Researcher: The target is a LuxR-type helix-turn-helix domain protein from the Terrabacteria group. Its site is mostly helical, with a nonpolar patch bordered by loops and charged side chains.

The target sequence is: MDAAERKEILSRYMDHQRRFDAVAAKRQNGNAEVIPFAGPLRELEQEPTMREIEVLQLICDGLVNREIGTRLFLSEETVKSHVRHLLAKLQARSRAHAVAVGFRRGLIA

The starting 68-residue minibinder is: QSLKERLRDMLLSMIEEFAYEAMRRRRAEAAAAGIPPEEAEPLPPEDNDPEDARELRRLVELFRRVMA

Here is the predicted structure of the unmutated complex.
Amino acid sequence: MDAAERKEILSRYMDHQRRFDAVAAKRQNGNAEVIPFAGPLRELEQEPTMREIEVLQLICDGLVNREIGTRLFLSEETVKSHVRHLLAKLQARSRAHAVAVGFRRGLIA
Amino acid sequence: QSLKERLRDMLLSMIEEFAYEAMRRRRAEAAAAGIPPEEAEPLPPEDNDPEDARELRRLVELFRRVMA
């Protein structure tokens, strides 16, 4: 890693801290949901499938849904379905958020 | 916590913050245009705006290079 890359990383980190503080000050999340109690906790499917991980890896490479479909021999609509399921399983709010969650959980490298 | 682990956490936090800001920007643009949020907000499976997709790729490339 050269000095220019290190400087960019540090600059991005400083910008991230400033934006995060400003966002926290203007946060709109005022209501915490009460944890529902409905008897024994049910296990939910939490693991993405192999196909869903393949889709996530291609998102990391910067491919759009159509390109992902071409690479995996799937229709664009099928790719969107995989993305939707992937986001639900990772509890991610967007494709970019799912990338970070995927790295944190060790699902991608 | 090692330096490499601190850099990993920092880079992943940068990606998460980018994701949050991109969503917030999209909602603000729709509100300014008078579009109802559910119609204006792209469905999560839809592609990102091209500029956001490029920035995400750049952040991921940086992360992978640091962690290699």

Modeller: All the structures and outcomes here are model predictions, with no experiment behind them. Each mutant is compared with the working design, the best so far. Residues belong to the binder unless I assign them to the target.

Researcher: Would I15Y+E21I, in helix 1, make it bind any differently?

Modeller: Yes, far more weakly, by prediction. I15 rests against target A100, whereas tyrosine meets target A96 and the binder shifts, suggesting that the ring is too bulky. Position 21 only grazes the target either way, though its share can't be separated.

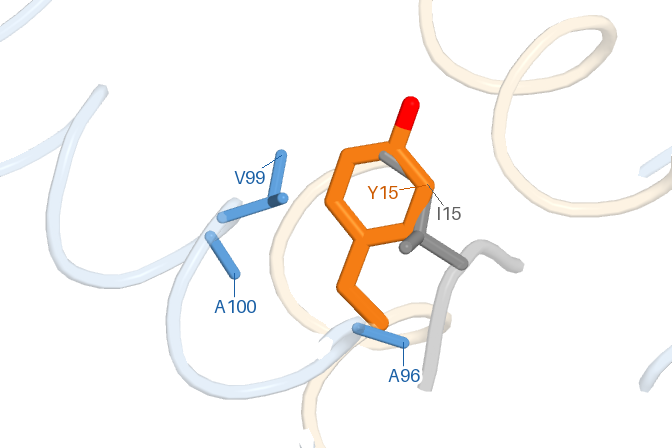
I15Y near target A96, V99 and A100, with the old side chain gray, the new one orange and target residues blue. The close-ups each come from a single predicted structure, whose polar contacts are dashed; some don't hold up in repeat predictions, and the text doesn't count them.

Researcher: Would I regret ordering L12Q+D47L?

Modeller: Probably; predicted binding gets far worse. L12 lies against target F103 and R104, while loop residue D47 pairs with target R95 and hydrogen-bonds to the target's N65 backbone. The mutant can't be placed reliably, but glutamine plausibly spoils a greasy contact and leucine a polar one.

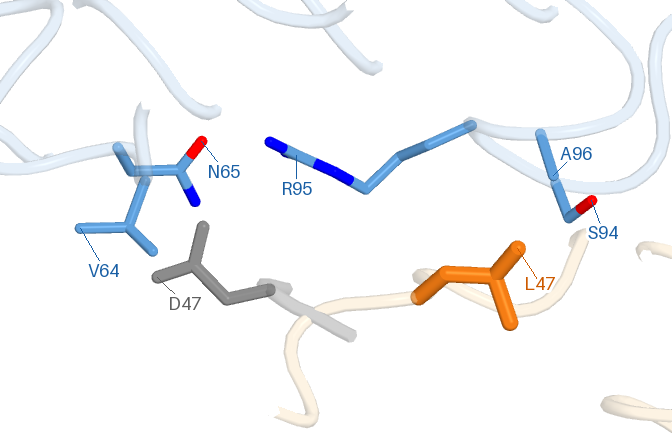
D47L overlaid on the earlier pose, near target V64, N65 and R95.

Researcher: Suppose E16F+V60I were introduced. What would happen?

Modeller: Binding would probably weaken greatly. F16 touches more of the target, including its F37, H97 and V101, but gives up a salt bridge to target R104. In helix 3, I60 adds target V99, while L12 loses target F103. Extra nonpolar contact apparently doesn't repay what it displaces.

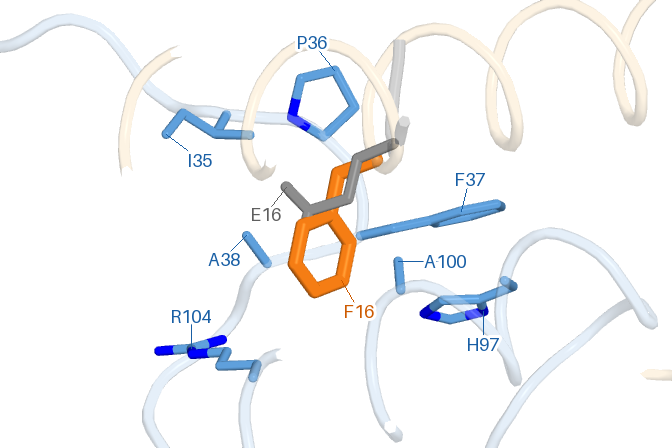
E16F among target F37, H97, A100 and R104.

Researcher: Can L11R+R64Y be regarded as beneficial?

Modeller: No, it is predicted to be highly detrimental. Arginine puts a charge where L11 touches target I9, and tyrosine removes the charge that pairs R64 with target D61. Either could matter, but there is no dependable bound arrangement to inspect.

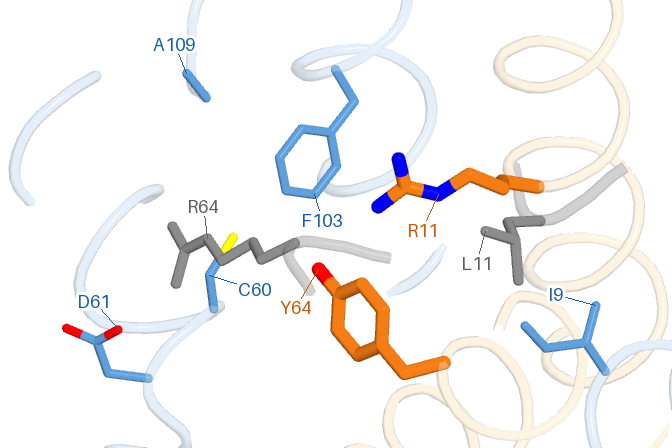
L11R and R64Y overlaid on the earlier pose, with target I9, D61 and A109.

Researcher: Should I expect N48D+A53S to boost binding?

Modeller: Yes, a boost is predicted. N48 only brushes target R95, but D48 settles against the target's V64, N65 and R95, hydrogen-bonding to that asparagine's backbone and side chain. Aspartate is a good hydrogen-bond acceptor, which may outweigh repulsion from nearby target E76. S53 also gains contact with target G62, so either mutation could help. Both enter the working design.

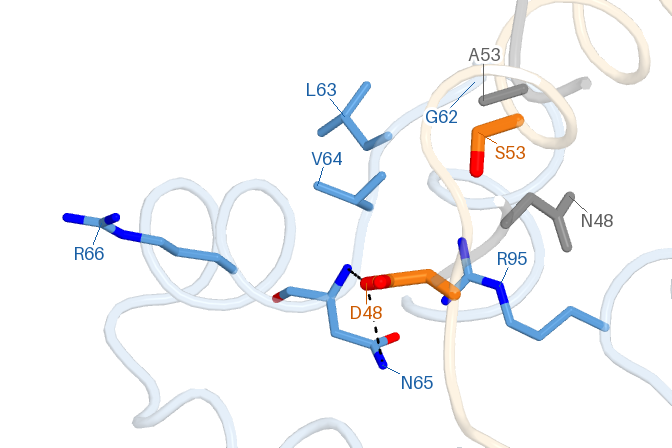
N48D and A53S beside target G62, V64, N65 and R95.

Researcher: Is E17K+E21K an upgrade?

Modeller: No, a large predicted downgrade. In the working design, E17 merely skims target H16 and E21 has no lasting partner; neither lysine finds one. These contacts don't explain the drop, although added positive charge may suit this arginine-rich target poorly.

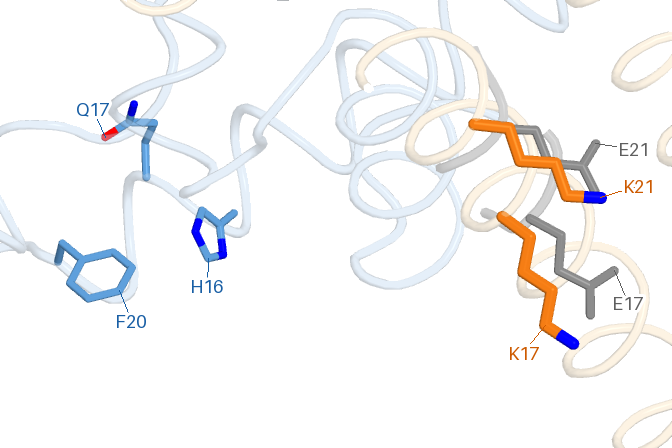
E17K and E21K with target H16, Q17 and F20.

Researcher: Would R8F+D48A change how well it binds?

Modeller: Yes, it is expected to bind far more weakly. Alanine can't make D48's hydrogen bonds to target N65 and keeps only target R95. In helix 1, F8 leans on target F103 and R104 but loses arginine's hydrogen bond to the target's F103 backbone. Both changes plausibly remove polar anchors.

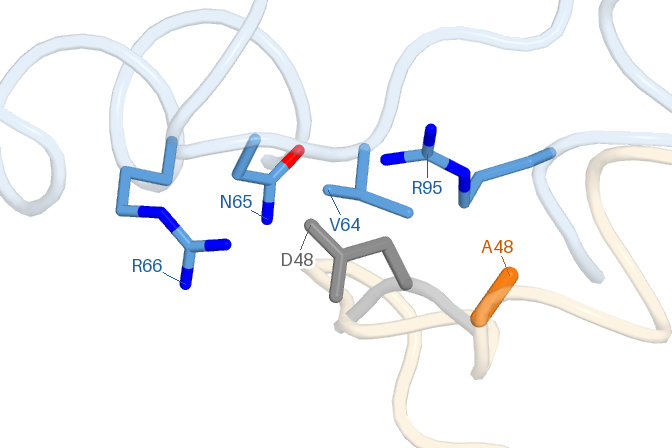
D48A beside target V64, N65 and R95.

Researcher: Is R8S+S13D something I'd regret ordering?

Modeller: Probably; modelled binding gets worse. D13 forms a salt bridge with target R104, which serine hardly reaches, but S8 loses the bond to target F103. Both replacements of R8 sacrifice that bond, hinting that its long, hydrogen-donating side chain matters.

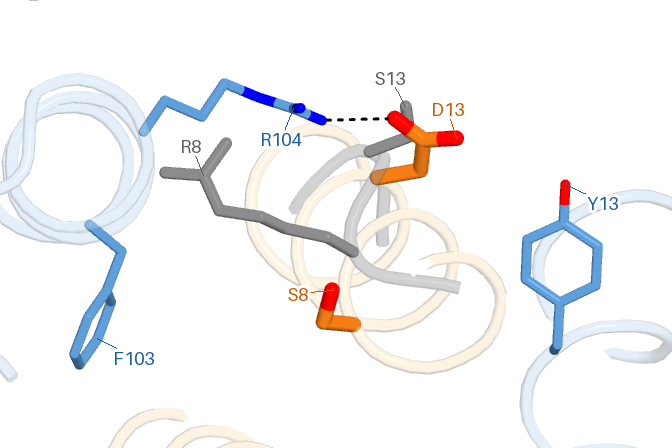
R8S and S13D near target Y13, F103 and R104.

Researcher: What would happen with A19G+E46Q?

Modeller: Probably little change in predicted binding. Glycine loosens A19's contact with target A96 and H97. In helix 2, Q46 gives up the salt bridge to target R84 but hydrogen-bonds to target N65 and K80 and stays against target V83. The charge may be dispensable, unless the two mutations offset each other. Neither is kept.

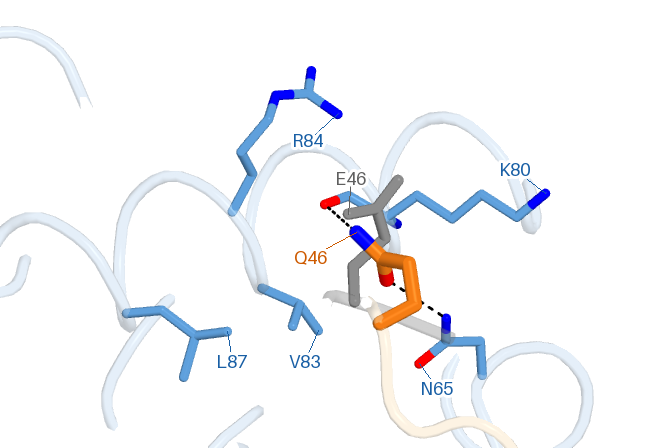
E46Q among target N65, K80, V83 and R84.

Researcher: Can E46K+D49K be considered helpful for engaging the target?

Modeller: No, it is computed to be detrimental. K46 leaves the target's K80, V83 and R84, perhaps repelled by the two positive side chains, and D47 loses its salt bridge to target K80. In the loop, position 49 loses only a faint contact with target V64.

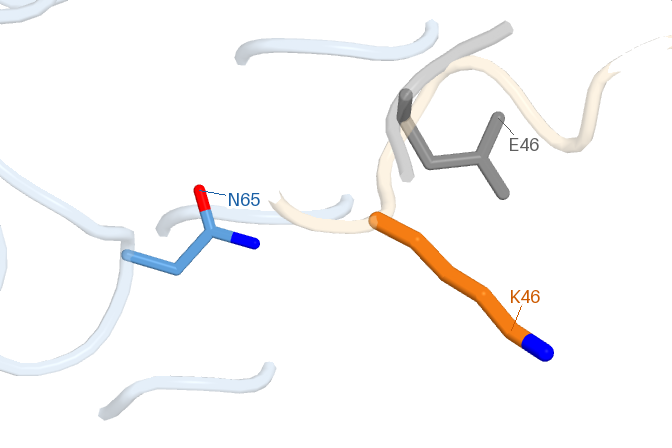
E46K near target N65, with the old binder overlaid on the new pose.

Researcher: Should I expect a boost from S13G+I15F?

Modeller: No, expect a steep decline. F15 reaches target V99 as well as target A100, but A19 comes away from target A96 and H97. As with tyrosine, the ring may be too large. Glycine drops a marginal contact with target R104 and could also destabilize helix 1.

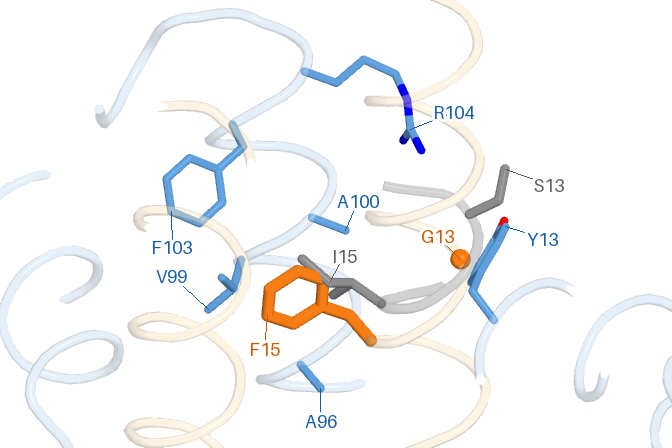
S13G and I15F with target A96, V99, A100 and R104.

Researcher: Is P44V+E46L an upgrade?

Modeller: Yes, a predicted upgrade. L46 loses the salt bridge but still lies against target K80, V83 and R84, with its backbone bonded to target N65. Leucine may suit the valine and the hydrocarbon stems of those charged neighbours. The P45 and D47 backbones gain hydrogen bonds to target R95. Position 44 has no persistent contact either way, though replacing proline could let the backbone adjust. Both mutations join the working design.

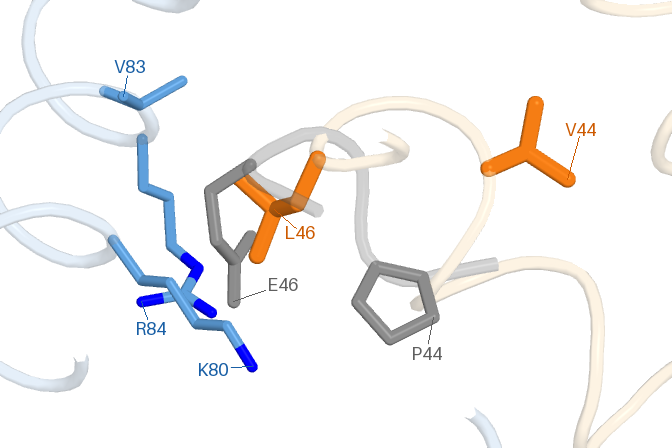
P44V and E46L near target K80, V83 and R84, with the old binder overlaid on the new pose.

Researcher: Would D47Y+D49Y bind any differently from that working design?

Modeller: Yes, more weakly in the prediction. Y47 only grazes target R95, losing the backbone bond, and position 49 still has no regular partner. The binder shifts, and P45 and S53 also lose their bonds to target R95, so two large rings may distort this loop.

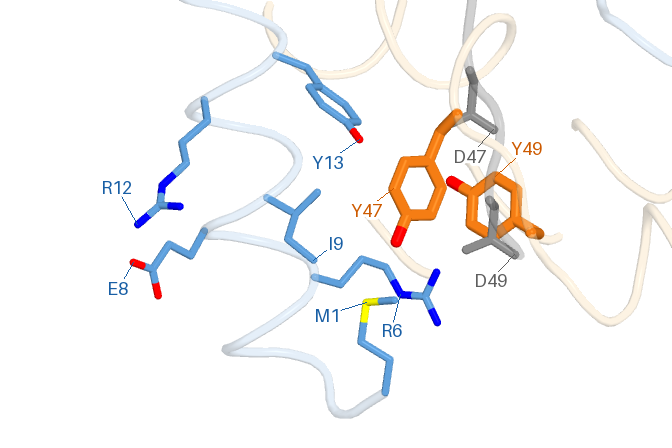
D47Y and D49Y with target M1, R6, I9 and R12.

Researcher: Would I regret ordering A19K+E29Q?

Modeller: Probably; computed binding is far worse. A19 fits against target A96 and H97, whereas lysine holds no contact and the binder moves. Position 29, further along helix 1, stays off the interface. Since the mutant carrying G19 holds up, position 19 seems to need something small.

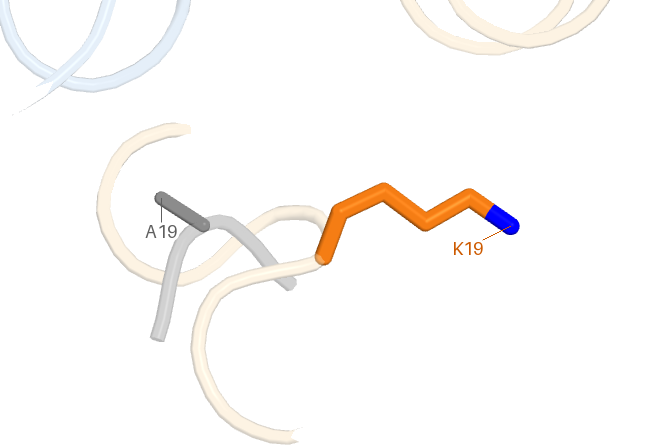
A19K, with the old binder overlaid on the new pose.

Researcher: Suppose L12A+L56K went in. What then?

Modeller: Predicted binding would weaken sharply, with no trustworthy placement of the mutant. Alanine shortens the side chain covering target F103 and R104, while lysine brings charge to where helix 3 meets target A96 and V99. Both plausibly damage the nonpolar centre of the interface.

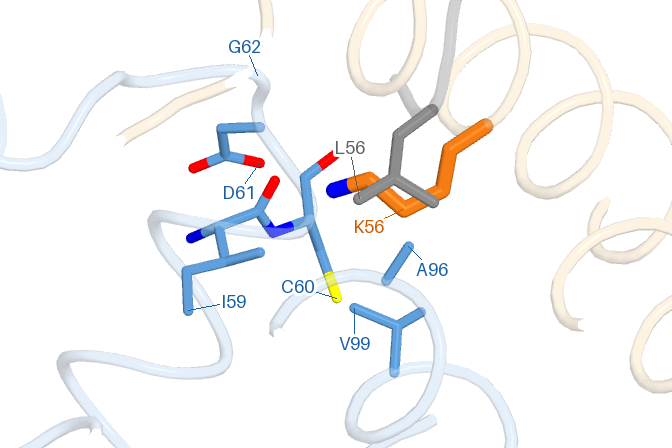
L56K overlaid on the earlier pose, near target C60, A96 and V99.

Researcher: Can F18S+E39D be regarded as beneficial?

Modeller: No, it is modelled as very detrimental. F18 rests on target A96, which serine scarcely reaches; the binder shifts and A19 loses that residue too. Position 39 in helix 2 has no stable target contact either way, so the missing ring is the likelier cause.

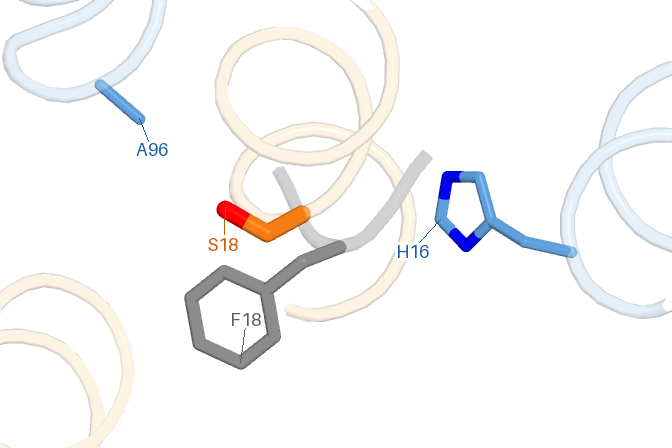
F18S near target H16 and A96, with the old binder overlaid on the new pose.

Researcher: Which design comes out best overall?

Modeller: The one carrying P44V+E46L+N48D+A53S, predicted to bind far better than the start, with a confidently modelled interface.

Its sequence is: QSLKERLRDMLLSMIEEFAYEAMRRRRAEAAAAGIPPEEAEPLVPLDDDPEDSRELRRLVELFRRVMA

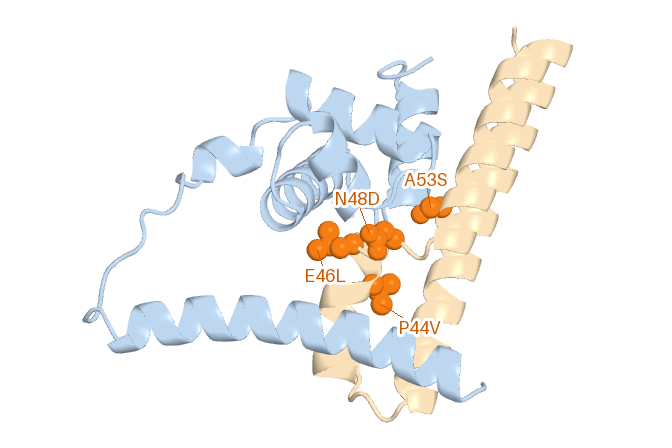
The final complex, with the target pale blue, the binder pale orange and side chains that differ from the start as orange spheres.

Researcher: What does this target want from a binder?

Modeller: The predictions favor a closely fitted nonpolar centre: L12, V60 and F63 on target F103, I15 on target A100, and F18, a small A19 and L56 around target A96. At the rim, they favor R8 bonding to the target's F103 backbone and acidic D9 and E16 beside target R104. Helix 2 and the stretch after it do best with nonpolar L46 against target V83, D48 accepting hydrogen bonds from target N65, and small, polar S53 joining the P45 and D47 backbones at target R95.

Because the mutations come in pairs, each single-position preference is an inference. The predictions argue against aromatic rings at 15, 16, 47 and 49, shrinking L12 or F18, stripping the polar groups from R8 or D48, and lysine at the centre or facing the target's positive residues. They favor contacts that preserve the existing fit over bulk that simply touches more of the target.